# Substitutions in a minibinder against a carboxymuconolactone decarboxylase-like protein

The target was a carboxymuconolactone decarboxylase-like domain-containing protein from Pseudomonadota.

Target sequence: MTEYCWGAVWGMRRSIGRPADAEVAMLAALNRMHEWELHFRGAIVNGVSRDELKAILNQIAIYCGVPVSVECHRIAKRVFAELDGK

Starting binder sequence: PSPEEDAFVEAMLRGPESDDDARATVAGFWFLKRRLGFSHEEFVRRMTDQLRAMLASDDPDLTPESRAVAARLLAVVREVPP

Backbone model:
């Protein structure tokens, strides 16, 4: 898992423009799920749109392993539901 | 992002709740991963290994929900068309 995540970090970094977006992508590639959720929420507060976050989730699915992808989507589902008032 | 990419993310955010949902999710992963040059056979083998590792993991951060998703995907991963 960790080995292929290093290759994903390089690919995601080249395609990500905002520091907050890059941080969210890199934490997923490093499999830092506790920190990932914190930074995912922080990106929303800093004005990253849902469409932009979904694009990041897509990049995670392409470049990270399936387990990381499942976890990131589960966390994103929960955060979005909270914002929508469940 | 293409319509296929959007549909995949939306399906993952809903969570696969049926075998048909799981098949669509695996097909979405295949659609995305083939751009990295994986053959269909390599994709199926690698995804199977990853799902099995996820189900065997003792990681306390993996929730029952995530394990249920992995199990549903594993049940149908070999059914994805080339």
């Amino acid at each position: 898992m960790t080995e292929y995540c290093w290759g994903a970090v390089w690919g995601m970094r080249r395609s990500i423009g905002r520091p907050a977006d890059a941080e969210v992508a890199m934490l997923a590639a490093l499999n830092r799920m506790h920190e990932w959720e914190l930074h995912f929420r922080g990106a929303i507060v800093n004005g990253v749109s849902r469409d932009e976050l979904k694009a990041i989730l897509n990049q995670i699915a392409i470049y990270c392993g399936v387990p990381v992808s499942v976890e990131c989507h589960r966390i994103a589902k929960r955060v979005f539901a909270e914002l929508d008032g469940k | 992002p293409s319509p296929e990419e959007d549909a995949f993310v939306e399906a993952m955010l809903r969570g696969p709740e049926s075998d048909d949902d799981a098949r669509a999710t695996v097909a979405g992963f295949w659609f995305l991963k083939r751009r990295l040059g994986f053959s269909h056979e390599e994709f199926v083998r690698r995804m199977t290994d990853q799902l099995r590792a996820m189900l065997a993991s003792d990681d306390p951060d993996l929730t029952p929900e995530s394990r249920a998703v992995a199990a549903r995907l594993l049940a149908v991963v070999r059914e994805v068309p080339p």

All structures and effects on binding were predicted by computer, and none was measured.

## Glu5→Phe + Met12→His

With Glu5→Phe + Met12→His, the first candidate was expected to be a much weaker binder than the starting design. In the binder's first helix, Glu5 had rested against target Asn58, and Met12 against target Val70 and His73. No reliable bound structure emerged. A rigid, polar histidine may fit poorly where methionine lay, though the bulky phenylalanine could also be responsible.

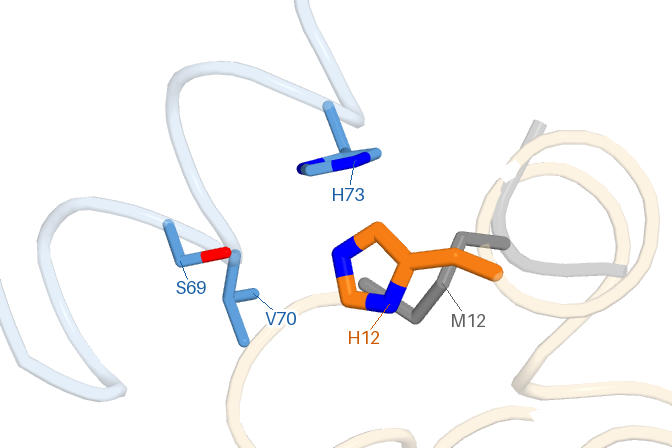
Met12→His near target Ser69, Val70 and His73, with the old side chain gray, the new one orange and target residues blue. Throughout, dashed lines are the polar contacts of just the one model drawn; a bond that most other predictions lack is treated as absent in the text.

## Gln50→Phe + Val69→Ile

This pair was also expected to give a much weaker binder, so the starting sequence remained the working design. Binder Gln50, in helix 3, had hydrogen-bonded to the backbone of target Val66 and touched Pro67, while binder Val69, in helix 4, met target Val70. The candidate could not be placed with confidence. Phenylalanine cannot supply that hydrogen bond, and both larger side chains might crowd the interface.

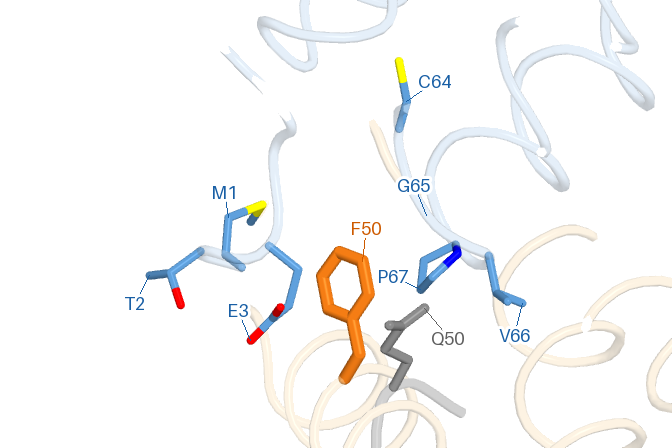
Gln50→Phe with nearby target residues, including Gly65, Val66 and Pro67.

## Val9→Thr + Arg14→Gln

Val9→Thr + Arg14→Gln was expected to make a stronger binder and became the working design. In helix 1, Thr9 kept valine's contact with target Lys54 but lost Asn58, and Gln14 retained the backbone hydrogen bond to target Lys77. No added contact explained the gain. Removing a positive charge near Lys77 may have eased repulsion, but neither substitution was tested alone.

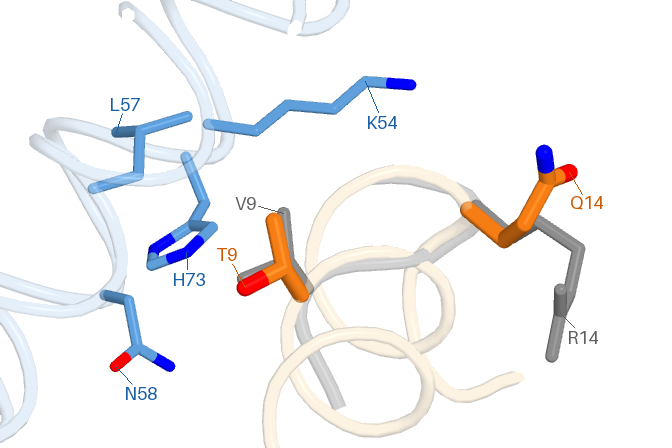
Val9→Thr + Arg14→Gln with target Lys54, Leu57, Asn58 and His73.

## Glu5→Gln + Asp59→Ser + Asp61→Asn + Glu65→Asp

This candidate was expected to be a stronger binder, and all four substitutions were carried forward. Binder Gln5 added hydrogen bonds to target Asn58. In helix 4, the shorter Asp65 formed a salt bridge with target Arg74, whereas Glu65 had paired with Lys77. Binder Met12 and Leu13 gained backbone hydrogen bonds to Arg74, although Ser66 lost its bond there.

In the binder's loop, position 59 stayed clear of the target and Asn61 only grazed His34 and Glu71. Shedding negative charge near Glu71 might have helped, but no single substitution could be credited.

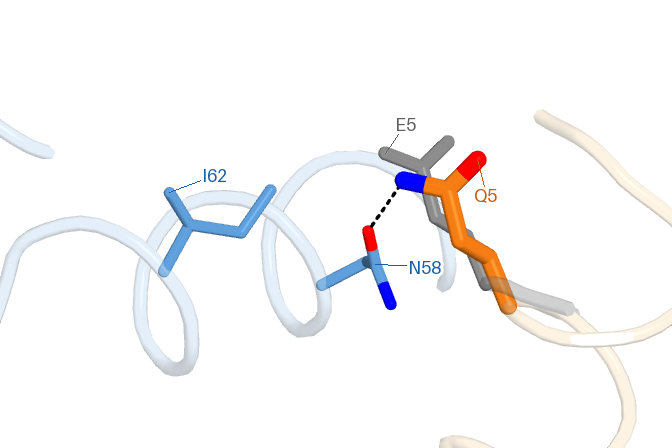
Glu5→Gln beside target Asn58 and Ile62.

## Lys33→Ala

Lys33→Ala alone was expected to yield a much weaker binder and was dropped. From helix 2, the lysine had hydrogen-bonded to the backbone of target Ala61, Ile62 and Cys64, where a helix ends. Alanine made no lasting contact. Helix ends expose carbonyl oxygens that suit a positively charged amine, so this lysine probably served as an anchor.

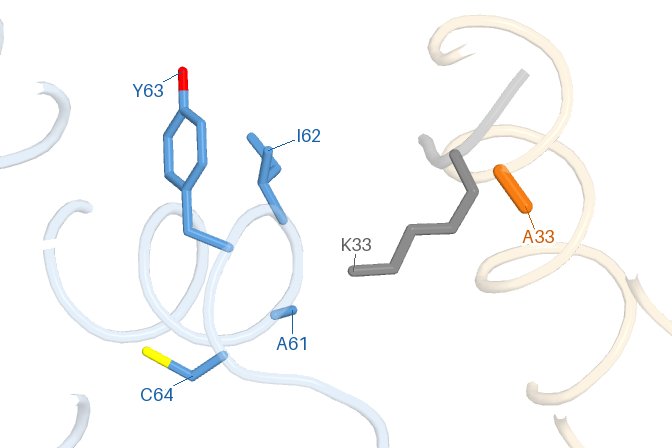
Lys33→Ala with target Ala61, Ile62, Tyr63 and Cys64.

## Leu32→Met

After Leu32→Met, the candidate was expected to be about as strong a binder as the working design, which kept leucine. Either side chain lay against target Ala61 and Ile62, suggesting that this helix 2 site accepts another hydrophobic residue of similar size.

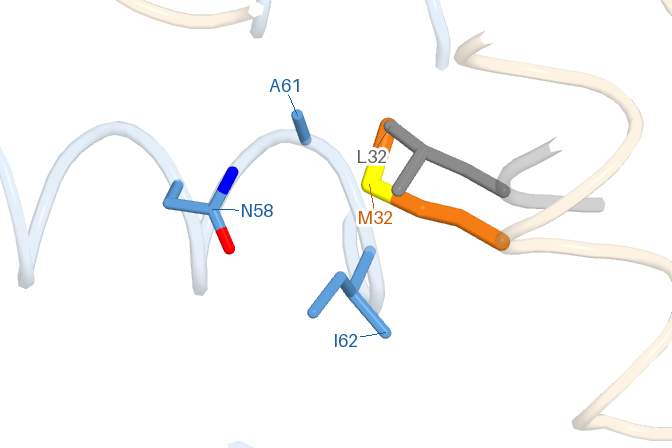
Leu32→Met near target Asn58, Ala61 and Ile62.

## Gln5→Glu

The reversion Gln5→Glu was expected to be neither a stronger nor a weaker binder, and Gln5 stayed. Glutamate still touched target Asn58 but lost the hydrogen bonds. Those bonds therefore seemed to add little, and the earlier four-substitution gain probably arose elsewhere.

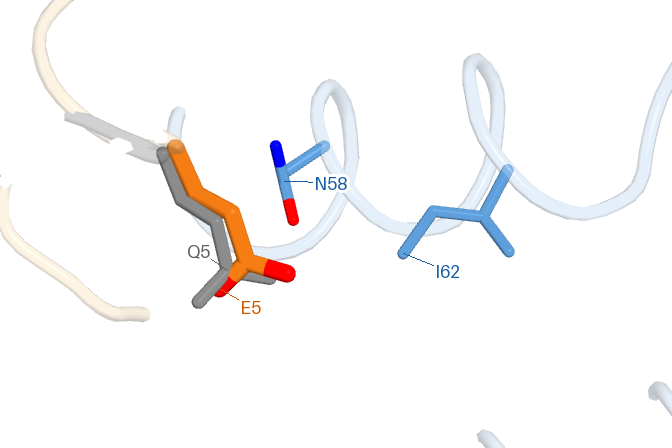
Gln5→Glu beside target Asn58 and Ile62.

## Phe29→Met + Leu36→Ile + Leu51→Phe + Met54→Phe

A much weaker binder was expected from this set, which was discarded. In helix 2, binder Phe29 had covered target Ala61, Val66 and Ser69, and Leu36 had met Ile62. In helix 3, binder Leu51 had touched target Val66, and Met54 had reached Pro67 and Val70. No dependable complex was predicted. Every replacement was hydrophobic, which suggests that shape mattered as well.

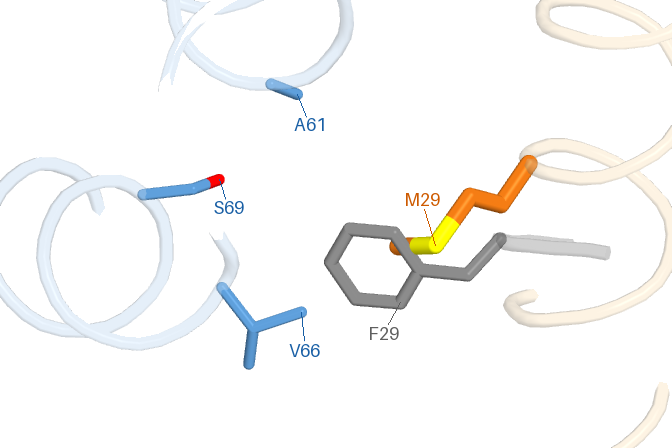
Phe29→Met with target Ala61, Val66 and Ser69.

## Leu51→Ile

Leu51→Ile was expected to be a weaker binder, so leucine stayed. Both isomers touched target Val66, leaving the loss unexplained by contacts. Isoleucine branches closer to the backbone and may have fitted helix 3 less well.

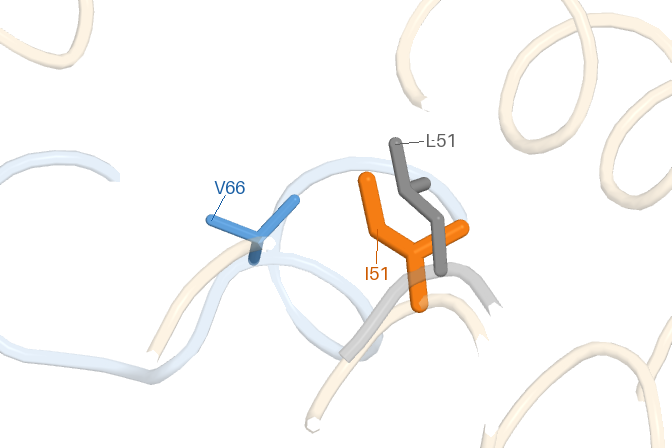
Leu51→Ile beside target Val66.

## Leu36→Lys + Asn61→Asp + Asp65→Glu + Val69→Leu

Together, these substitutions were expected to make a weaker binder and were not kept. Binder Lys36 gained a hydrogen bond to target Tyr63, and Asp61 remained peripheral. However, Glu65 lacked the salt bridge to target Arg74, Leu69 no longer touched that arginine, and binder Met12 and Leu13 lost their backbone bonds to it. These losses may have outweighed the new contacts.

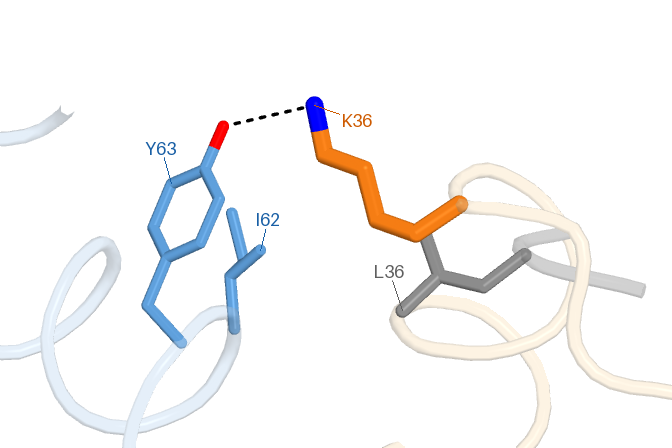
Leu36→Lys with target Ile62 and Tyr63.

## Gln5→Glu + Leu13→Met + Leu62→Ile + Ser66→Asp

The working design also held against this candidate, which was expected to be a weaker binder. Binder Leu13 had nestled among target Lys54, His73, Ala76 and Phe80; methionine shifted toward Lys77, leaving Lys54 and His73. In the binder's loop, Ile62 only brushed target Glu71. Binder Asp66 traded serine's hydrogen bond to Glu71 for a salt bridge with Arg74. Since Gln5→Glu alone had been neutral, the other substitutions were likelier causes.

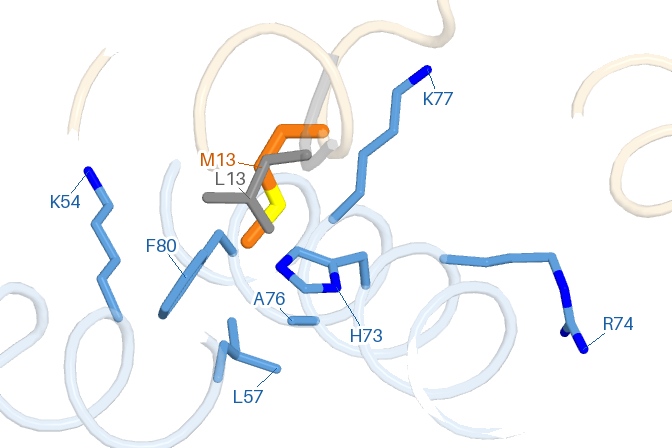
Leu13→Met among target residues including Lys54, His73, Ala76, Lys77 and Phe80.

## Trp30→Glu

Trp30→Glu produced a candidate expected to be a stronger binder, and it became the working design. Neither residue at this helix 2 position made steady contact with the target. Elsewhere, binder Leu13, Arg35 and Asp65 gained packing against target Lys77, Ile62 and Arg74, respectively, while Leu36 left Ile62. The benefit was presumably indirect, perhaps a small adjustment in how the helices sat.

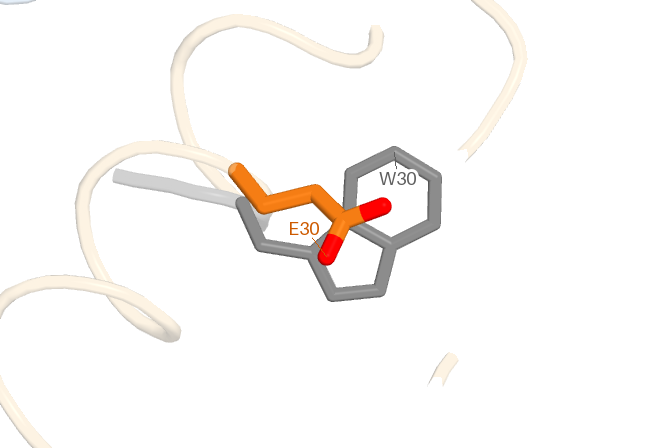
Trp30→Glu, with no target residue close enough to be drawn.

## Asp6→Gln + Lys33→Ala

This combination was expected to be a weaker binder and was set aside. Binder position 6, in helix 1, made no steady target contact before or after, while Ala33 again forfeited the backbone hydrogen bonds. Binder Leu36, Phe38 and Arg46 now met target Trp6, suggesting a shifted pose that did not make up for the lost anchor.

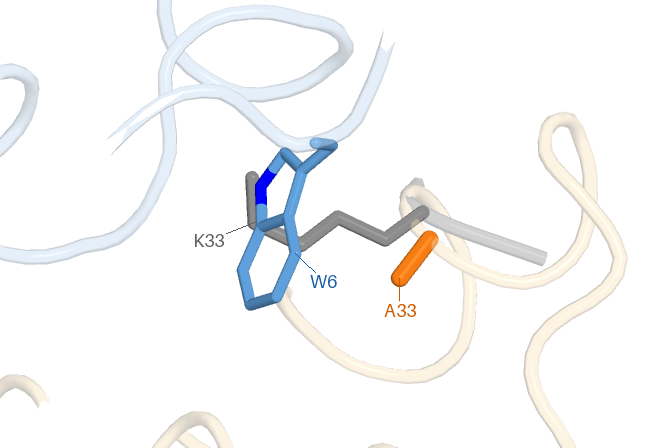
Lys33→Ala with target Trp6, the old binder laid onto the new pose.

## Thr25→Ile + Thr63→Ser

With Thr25→Ile + Thr63→Ser, an equally strong binder was expected, more or less, and the working design stood. Binder position 25, in helix 2, stayed off the interface, and loop residue Ser63 merely skimmed target Glu71. Such marginal positions apparently had little influence here.

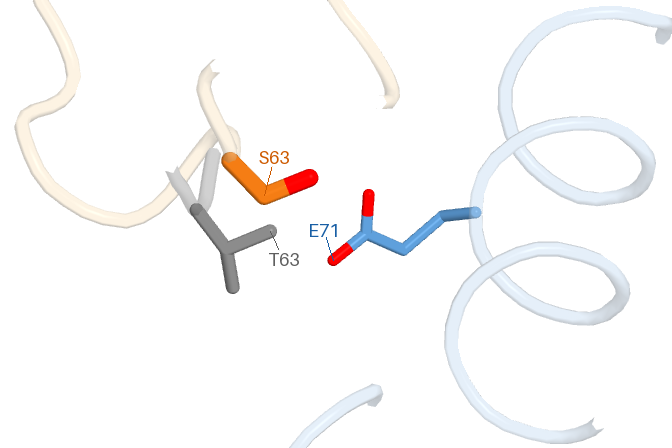
Thr63→Ser near target Glu71.

## Phe29→Asn + Leu32→Ile

Phe29→Asn + Leu32→Ile was expected to be a far weaker binder and was rejected. These helix 2 residues had covered target Ala61, Ile62, Val66 and Ser69, and the candidate gave no trustworthy bound arrangement. Small, polar asparagine seemed a poor match for this largely nonpolar patch, though isoleucine may have contributed.

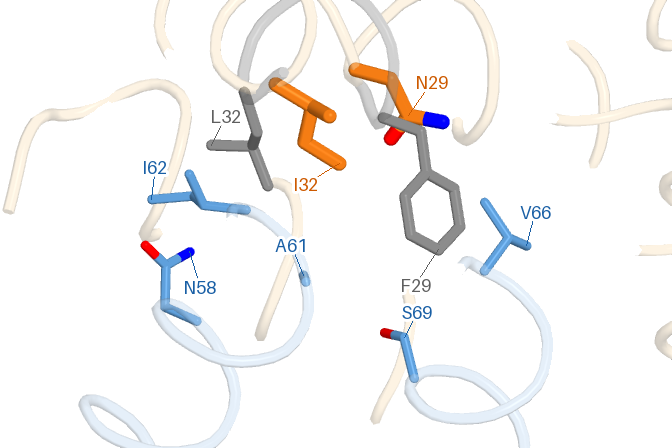
Phe29→Asn + Leu32→Ile, laid onto the earlier design's pose, with target Asn58, Ala61, Ile62, Val66 and Ser69.

## Pro1→Met + Glu10→Asp

This candidate was expected to be a binder of similar strength and was not adopted. At the binder's N-terminus, proline had only grazed target Ala55, whereas methionine lay along Lys54, Ala55 and Asn58. Binder Asp10 preserved the salt bridge to Lys54, and Asp6 joined it. Extra contacts at this edge evidently brought no net gain.

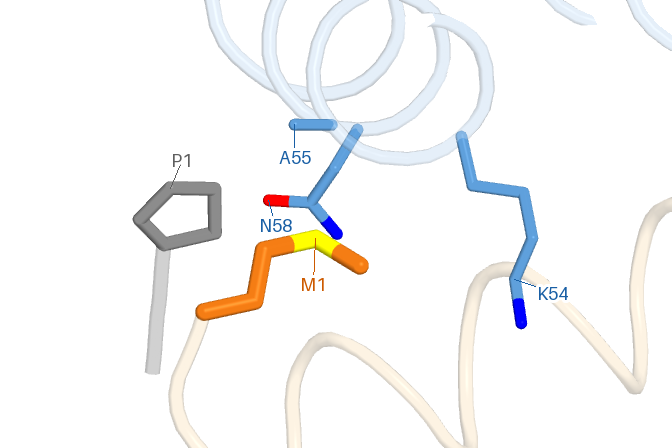
Pro1→Met with target Lys54, Ala55 and Asn58.

## Lys33→Ala + Thr63→Ser

A weaker binder was expected from Lys33→Ala + Thr63→Ser, so neither was kept. Binder Ser63 now hydrogen-bonded to target Glu71, but Ala33 had no steady partner, and binder Phe29 and Arg35 lost target Ala61 and Ile62, respectively. Once more, new contacts elsewhere seemed unable to replace the lysine.

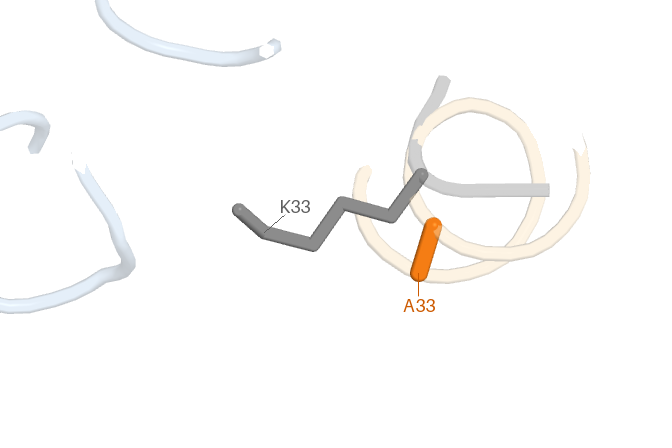
Lys33→Ala, with the old binder laid onto the new pose and no target residue close enough to be drawn.

## Gln5→Met + Phe29→Leu + Lys33→Phe + Leu51→Glu

These substitutions were expected to leave a weaker binder than the working design. Binder Met5 scarcely reached target Asn58, and Leu29 kept Ala61 but lost Val66 and Ser69. Binder Phe33 touched target Ile62 without lysine's hydrogen bonds, while charged Glu51 lost the nonpolar Val66. Several of these losses could have contributed.

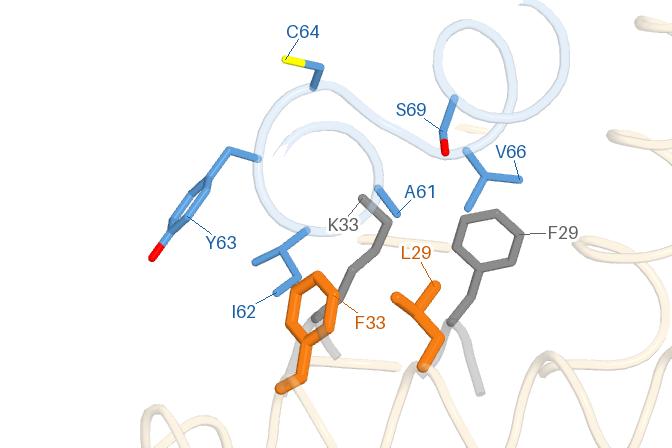
Phe29→Leu + Lys33→Phe with target Ala61, Ile62, Tyr63, Cys64, Val66 and Ser69.

## The final design

The best design carried Glu5→Gln + Val9→Thr + Arg14→Gln + Trp30→Glu + Asp59→Ser + Asp61→Asn + Glu65→Asp. It was expected to be a much stronger binder than the starting design, with a confidently modelled interface.

Final binder sequence: PSPEQDAFTEAMLQGPESDDDARATVAGFEFLKRRLGFSHEEFVRRMTDQLRAMLASDSPNLTPDSRAVAARLLAVVREVPP

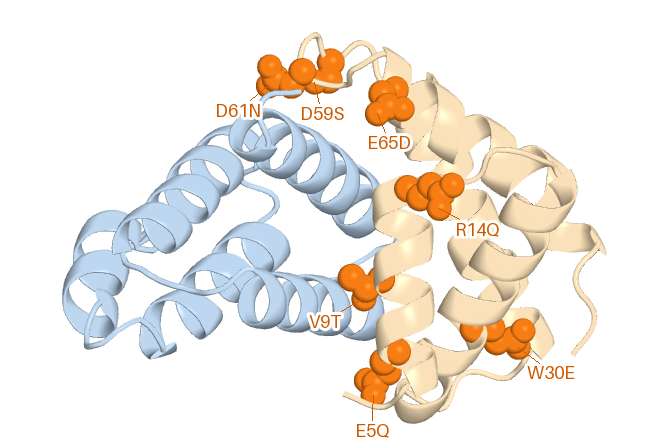
The whole final complex, with the target pale blue, the binder pale orange and side chains that differ from the start as orange spheres.

## What this target wants from a binder

The predictions favored lysine at binder position 33, bonded to the target backbone at Ala61, Ile62 and Cys64; every candidate without it fared worse. They also favored well-fitted hydrophobic side chains: binder Phe29, Leu51 and Met54 over target Ala61, Val66, Pro67 and Val70, leucine or methionine at 32 against Ile62, and Met12 and Leu13 around His73. Of these, only positions 32 and 51 were tested alone.

Among polar contacts, the favored design had binder Gln50 bonded to the backbone of target Val66, Asp65 paired with target Arg74, and an acidic residue at 10 facing target Lys54. Away from the interface, glutamate was preferred to tryptophan at binder position 30.

The predictions argued against isoleucine at binder position 51 and, less directly, against giving up the aromatic ring at 29 or adding one at 50 or 54. Extra contacts at the rim did not reliably improve predicted binding, least of all when central ones were lost.